The starting design is an 80-residue minibinder set against an antibiotic biosynthesis monooxygenase from Sulfobacillus. Its N-terminal loop runs along a target strand, while its first and third helices rest against a neighbouring helical stretch. All structures and effects described here come from computational predictions, assessed at the binding interface, rather than from measurements.

Target sequence: MVVLTAHYVTRPEDTDAILTDLATMTELVRMHEPGCAEYRVLRRVDQPHELLLYEAYQDQAALEAHSATAYFQEIVLGRIVPRLISRERTLWTVAGDPV

Starting design: QAGLNLSEEDKEEVKEYGEKQFDKYEKEGKNREIARRFKELFLKYMKEDPSKAFELFNLFNLYISSGQIEKALEVLKEFQ

A model of the two together, with the target as the first chain:
């Protein structure tokens, strides 16, 4: 299993529009990506313009398939990322899984 | 400012998508010169000031998707 966390810093005026786009992404991932086990959007309590995406994929191929979808390119690359102040992505494995 | 702390990988991904979108809009033919000018400025600012490139791309998407051609022209004048 490959886990991706994505920390988004948004401008406060953009946060709600970005959350709407992420809700659309969440539904599309649920409908079309059986290789994605989790796709969760979290909002920071103290800093509500900061978001954390927690994404769990069965393997690297499932993660790559996610990035190759037309809707990822249209929504994430075309609408979300250009509006972000910053985006920090980190890859994880389940602790105890083979290296 | 948009894009202030994006990685080089994130910038490259947006640049590649933006190029495809400008080329698509130019090919569709309705406002070819506007698409061509936006692409030129976008690629220029991706090299010089990525925050301006992202602002330009956001404004293109806003005004072209809503049919606000005169506002798109004002953006081109402002960013020259």

Each new design makes replacements in the template, the best binder so far, and is compared with it.

Problem: Binder Phe57 lies against target Gly78 and Pro82, while Glu19 has no steady contact. What do Glu19Leu and Phe57Trp do?

Solution: The design is predicted to bind more tightly and becomes the template. Trp57 keeps the Pro82 contact and hydrogen-bonds to the Gly78 backbone. Its ring NH, which phenylalanine lacks, probably helps, although Leu19 could contribute indirectly.

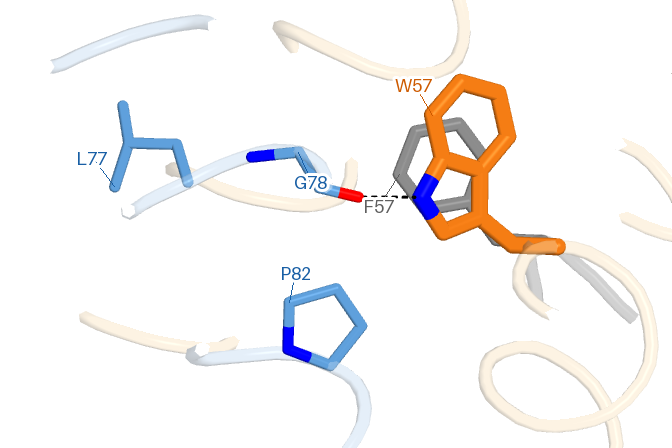
Phe57Trp beside target Leu77, Gly78 and Pro82, with the old side chain gray, the new one orange and target residues blue. Here and below, any dashes link polar atoms that lie close in one sampled model; the discussion ignores those that don't recur across predictions.

Problem: Binder Asn58 hydrogen-bonds to the backbone of target Pro82, and Lys11 makes no lasting contact. How do Lys11Ile and Asn58Val fare?

Solution: Predicted binding is weaker. Val58 touches target Arg83, but its hydrocarbon side chain cannot supply the hydrogen bond, a likely cost. Ile11 stays off the target.

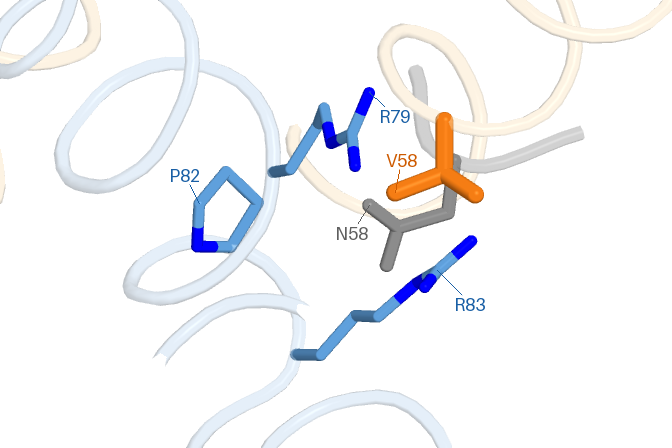
Asn58Val near target Arg79, Pro82 and Arg83.

Problem: Binder Glu9 forms a salt bridge with target Arg89, and Asp10 with Arg87 and Arg89. What if Glu9Asn and Asp10Ala accompany Asn58His at the Pro82 hydrogen bond?

Solution: This is expected to be a much weaker binder, and it cannot be placed reliably. Removing negative charges opposite the arginines plausibly hurts, as may histidine's different shape.

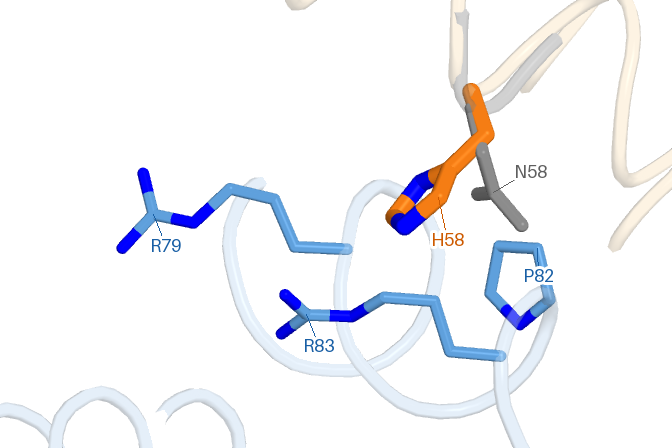
Asn58His, laid onto the template's pose, near target Arg79, Pro82 and Arg83.

Problem: Binder Leu4 grazes target Ile85, Val14 meets Val81 and Pro82, and Tyr17 covers Gln73, Glu74, Leu77 and Gly78. What follows from Leu4Tyr, Val14Ile and Tyr17Ile?

Solution: Predicted binding is far weaker, with no dependable pose. Isoleucine probably cannot cover the helix as tyrosine's broad ring does, but any of the replacements could be responsible.

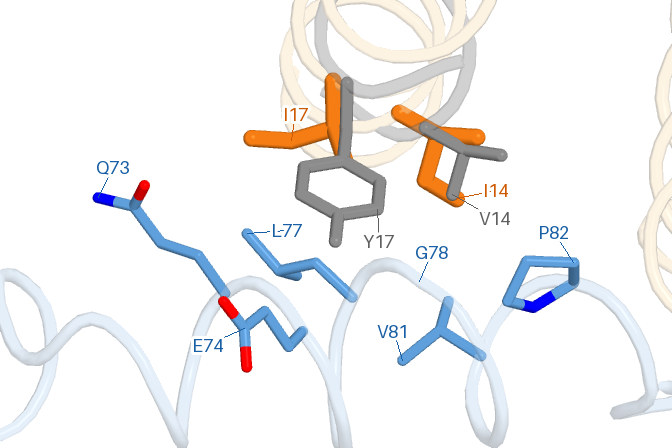
Tyr17Ile and Val14Ile with target Gln73, Glu74, Leu77, Gly78, Val81 and Pro82.

Problem: Binder Gly3 makes a backbone hydrogen bond with target Leu84, as Asn58's side chain does with Pro82. What is the effect of Gly3Lys with Asn58Thr?

Solution: The pair is predicted to diminish binding sharply. Both bonds disappear, leaving Lys3 brushing target Ile85 and Thr58 against Arg83. Threonine is polar, but perhaps too short to stand in for asparagine.

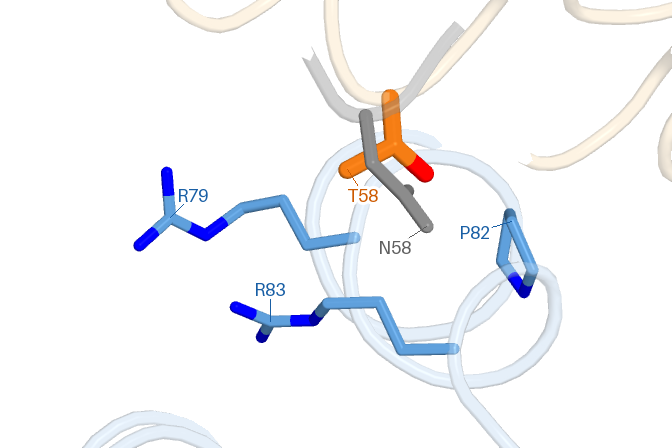
Asn58Thr near target Arg79, Pro82 and Arg83.

Problem: Binder Gln1 skims target Arg11 and Ile85, Leu6 rests on Val81 and Ser86, and Tyr17 spans the target helix. What about Gln1Lys, Leu6Met and Tyr17Ile?

Solution: The design is predicted to bind much more weakly, and its position is uncertain. Tyr17Ile recurs with different companions, which strengthens the suspicion that the ring matters without proving it.

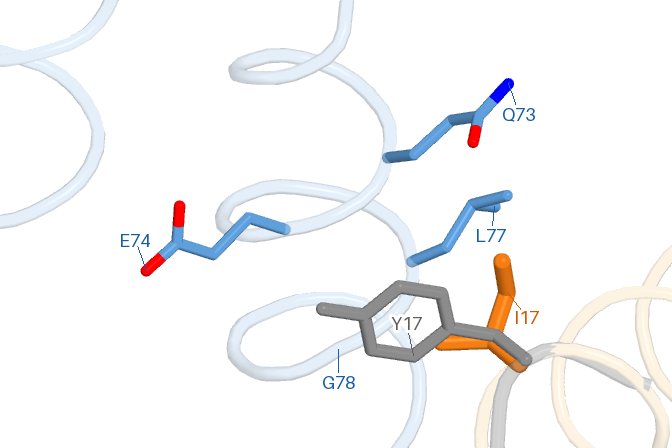
Tyr17Ile, laid onto the template's pose, with target Gln73, Glu74, Leu77 and Gly78.

Problem: Binder Asn5 pairs backbones with target Ile85, Gln1 lightly touches Arg11 and Ile85, and Val14 meets Val81 and Pro82. What happens with Gln1Tyr, Asn5Tyr and Val14Tyr?

Solution: A far weaker binder is expected. Tyr14 adds contact with target Leu77, but Tyr1 drifts free and Tyr5 loses the backbone pairing. Binder Leu6 leaves Val81 and Ser86, and Glu9 loses its salt bridge, suggesting that the bulky rings unseat the binder from the strand.

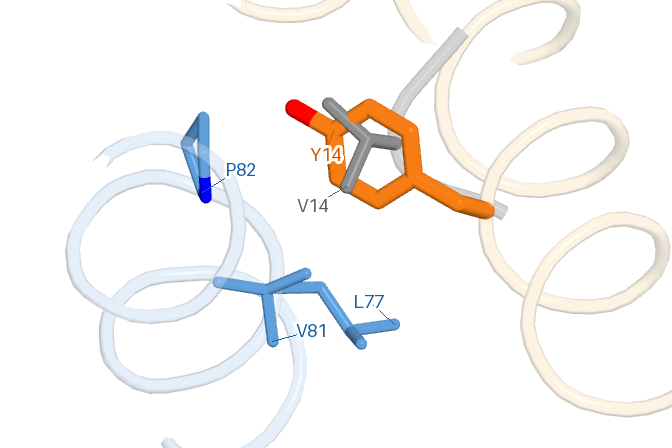
Val14Tyr against target Leu77, Val81 and Pro82.

Problem: Binder Asn5 pairs with target Ile85, Glu9 with Arg89, and Phe54 leans on Pro82. How do Asn5Leu, Glu9Asp and Phe54Tyr compare?

Solution: Predicted binding is much weaker. Leu5 keeps the backbone bond and nestles against Ile85 and Ser86, but Asp9 loses the salt bridge and Tyr54 only grazes Pro82. Aspartate retains the charge yet may lack the reach.

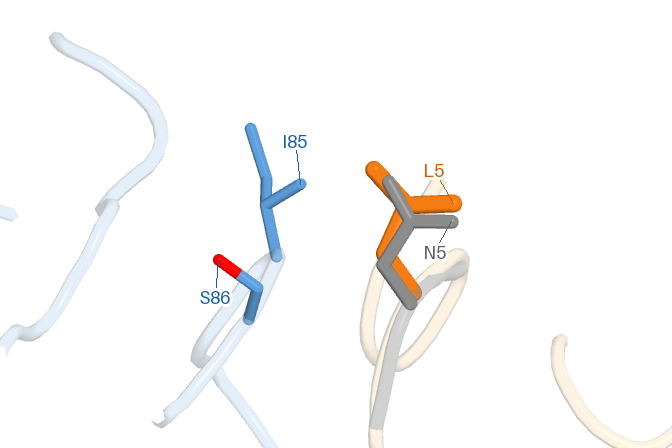
Asn5Leu beside target Ile85 and Ser86.

Problem: Binder Gln1 brushes target Arg11 and Ile85, while Lys11 and Ser66 have no steady partners. What do Gln1Ser, Lys11Ile and Ser66Lys bring?

Solution: They are predicted to boost binding, giving a new template. No new side chain holds the target, but binder Asn5 gains hydrogen bonds to target Ser86 and the Arg87 backbone, while Leu6 leaves Val81. The loop may settle better along the strand, though the contacts do not reveal why.

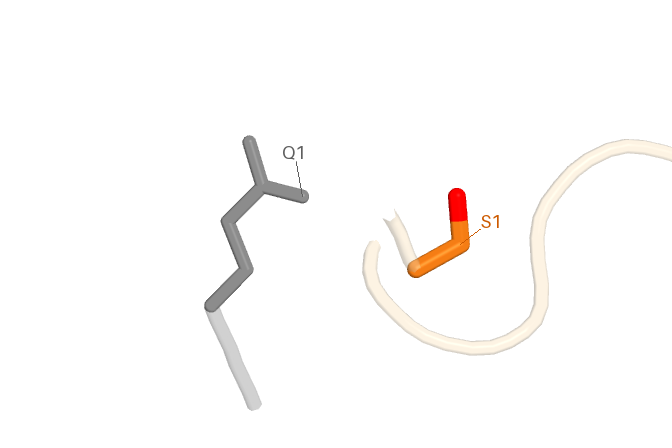
Gln1Ser, with the old binder laid onto the new pose and no target residue close enough to draw.

Problem: Binder Trp57 hydrogen-bonds to target Gly78 and touches Pro82, whereas Ile11 is off the interface. What if Ile11Lys and Trp57Phe restore the original residues?

Solution: The design is predicted to bind more weakly. Phe57 touches both target residues without the hydrogen bond. The binder's loop also shifts, regaining its bond to target Leu84 but losing those to Ser86. This fits a benefit from tryptophan, without separating it from position 11.

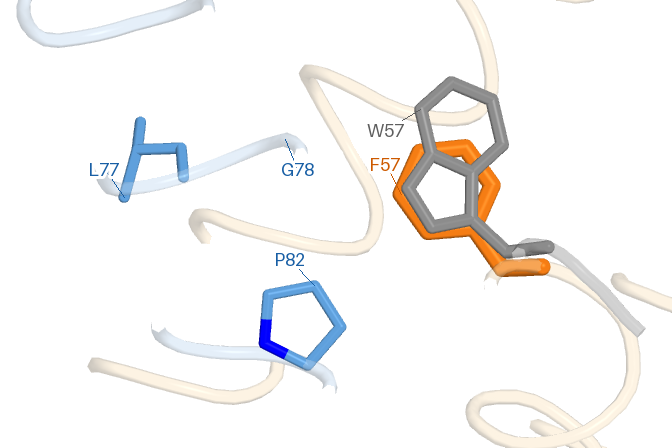
Trp57Phe beside target Leu77, Gly78 and Pro82.

Problem: Binder Ala2 and Glu55 lack stable contacts, and Gly3 now just grazes target Ile85. What comes of Ala2Asp, Gly3Lys and Glu55Arg?

Solution: Predicted binding is stronger, and this design becomes the template. Asp2 forms a salt bridge with target Arg11, the likeliest source of the gain. Lys3 merely brushes Ile85, and Arg55 finds no partner. Lysine's tolerance here casts more suspicion on Asn58Thr in the earlier pairing.

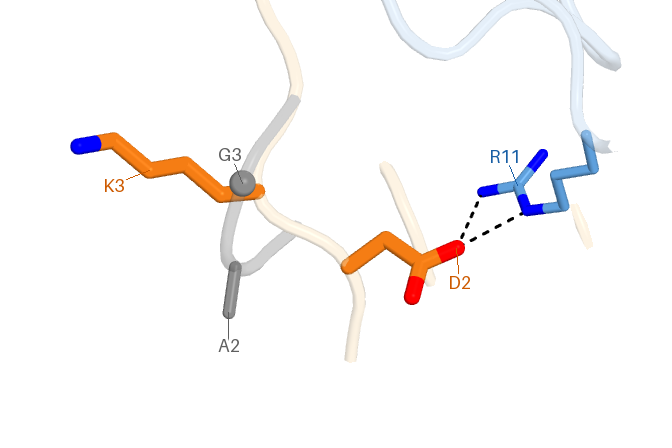
Ala2Asp and Gly3Lys with target Arg11.

Problem: Binder Asn58 still bonds to target Pro82, and Ser65 has no steady contact. How does Asn58Val work with Ser65Arg?

Solution: This is expected to be a much weaker binder. Val58 touches Pro82 without a hydrogen bond, and Arg65 skims target Arg79, where like charges may repel.

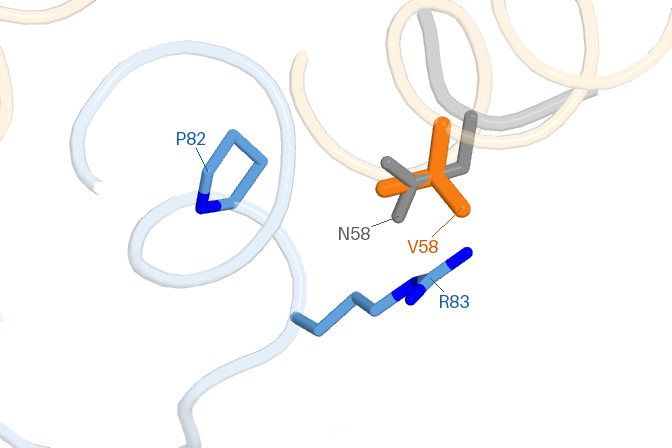
Asn58Val near target Pro82 and Arg83.

Problem: Binder Glu26 is off the interface. What if Glu26Ile accompanies Asn58Val at the Pro82 bond?

Solution: Predicted binding is far weaker, and no reliable pose emerges. Losing asparagine's amide is again a plausible cause, though Ile26 may share the blame.

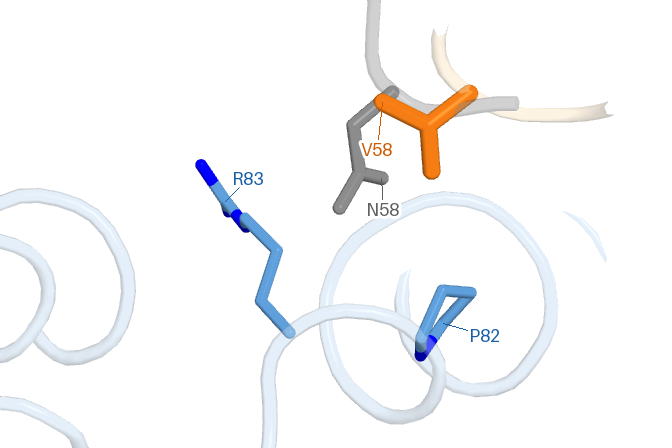
Asn58Val with target Pro82 and Arg83.

Problem: Neither binder Phe38 nor Ile64 steadily touches the target. What do Phe38Ala and Ile64Phe do?

Solution: They are predicted to diminish binding greatly. Neither new residue reaches the target, yet binder Asp2 loses its salt bridge to target Arg11. Resizing hydrophobic side chains may disturb how the binder's helices fit together.

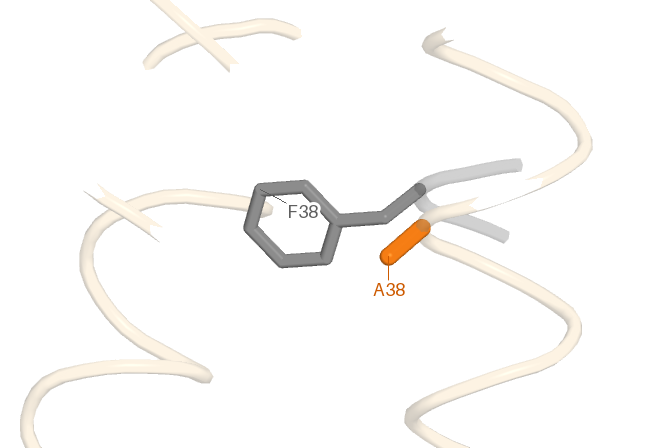
Phe38Ala, with no target residue close enough to draw.

Problem: Binder Phe22 and Ser65 have no lasting target contacts, while Asn58 holds target Pro82. How do Phe22Leu, Asn58Val and Ser65Arg fare?

Solution: The design is predicted to bind much more weakly. Leu22 stays clear of the target, Val58 meets Pro82 and Arg83, and Arg65 presses against target Arg79. The missing hydrogen bond and adjacent positive charges probably outweigh the added contact.

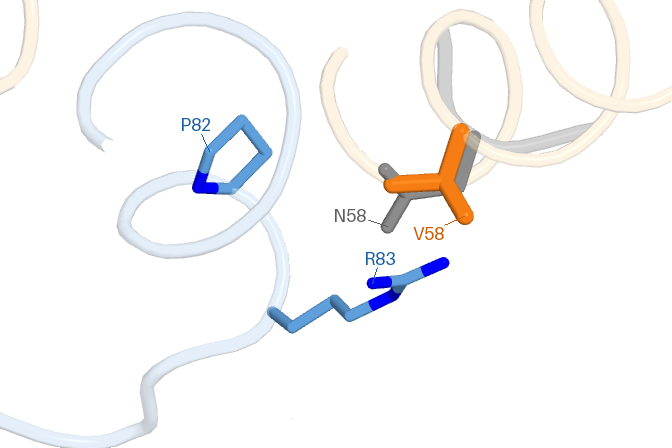
Asn58Val beside target Pro82 and Arg83.

Problem: Binder Phe38 and Ser65 sit off the target, and Asn58 bonds to its Pro82. What results from Phe38Ala, Asn58Val and Ser65Arg?

Solution: Predicted binding is weaker. Val58 again meets Pro82 and Arg83, Arg65 crowds target Arg79, and binder Leu4 leaves target Ile85. The contacts do not explain why the loss is smaller than with Asn58Val and Ser65Arg alone.

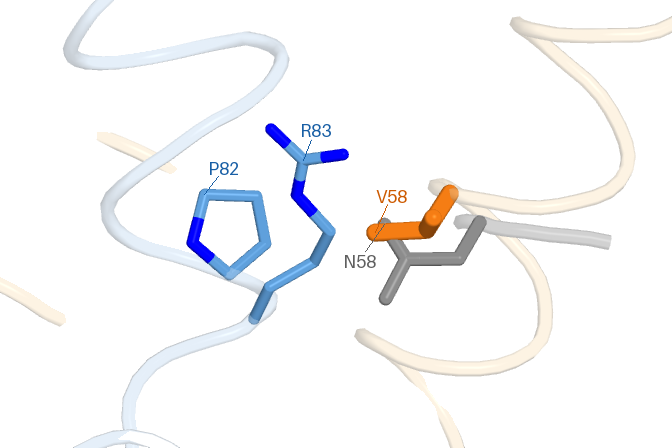
Asn58Val next to target Pro82 and Arg83.

Problem: Binder Glu70, like Ser65, has no steady target partner. What if Glu70Asp joins Ser65Arg and Asn58Val at the Pro82 bond?

Solution: A far weaker binder is expected. Asp70 makes no contact, Val58 lacks the hydrogen bond, and Arg65 lies close to both target Arg79 and Arg83, suggesting repulsion again.

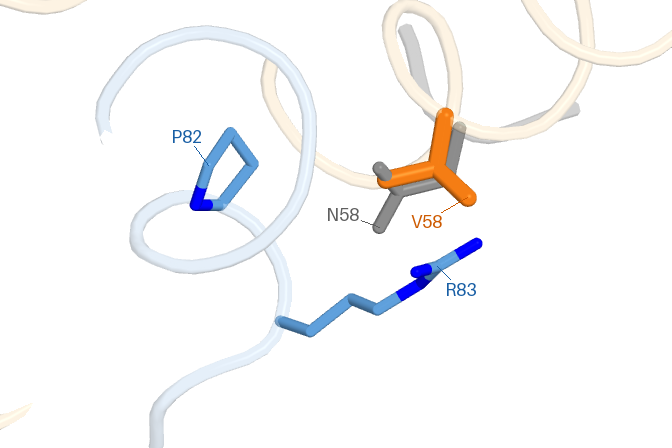
Asn58Val against target Pro82 and Arg83.

The best design overall carries Gln1Ser, Ala2Asp, Gly3Lys, Lys11Ile, Glu19Leu, Glu55Arg, Phe57Trp and Ser66Lys. It is predicted to bind far more tightly than the starting design, with a confidently modelled interface.

Final design: SDKLNLSEEDIEEVKEYGLKQFDKYEKEGKNREIARRFKELFLKYMKEDPSKAFRLWNLFNLYISKGQIEKALEVLKEFQ

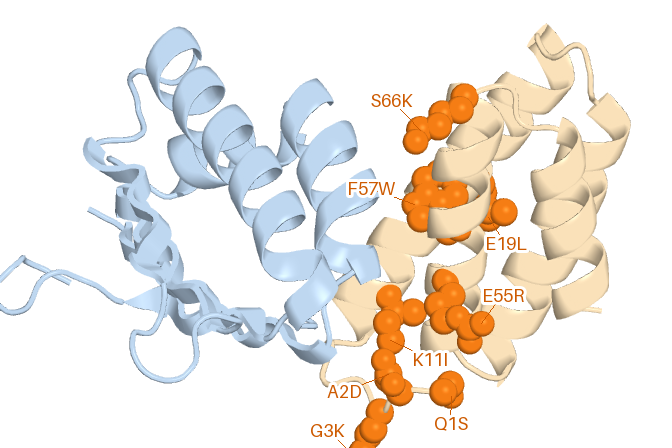
The final complex, with the target pale blue, the binder pale orange and side chains that differ from the start as orange spheres.

The predictions favor a binder whose loop follows the target strand, with Asn5 hydrogen-bonding along target Ile85 to Glu88, flanked by Leu4 and Leu6. They favor acids opposite the target's arginines: Asp2 for Arg11, the longer Glu9 for Arg89, and Asp10 for Arg87 and Arg89. On the target's helical stretch, they favor compact Val14, aromatic Tyr17 and Phe54, and hydrogen-bond donors Trp57 and Asn58 for the backbone at Gly78 and Pro82.

Since replacements always come in groups, individual roles remain inferences. The modelled results argue against replacing binder Asn58 or Tyr17, crowding the loop with large rings, putting positive charge near target Arg79 and Arg83, or resizing hydrophobic residues that may support the binder's fold.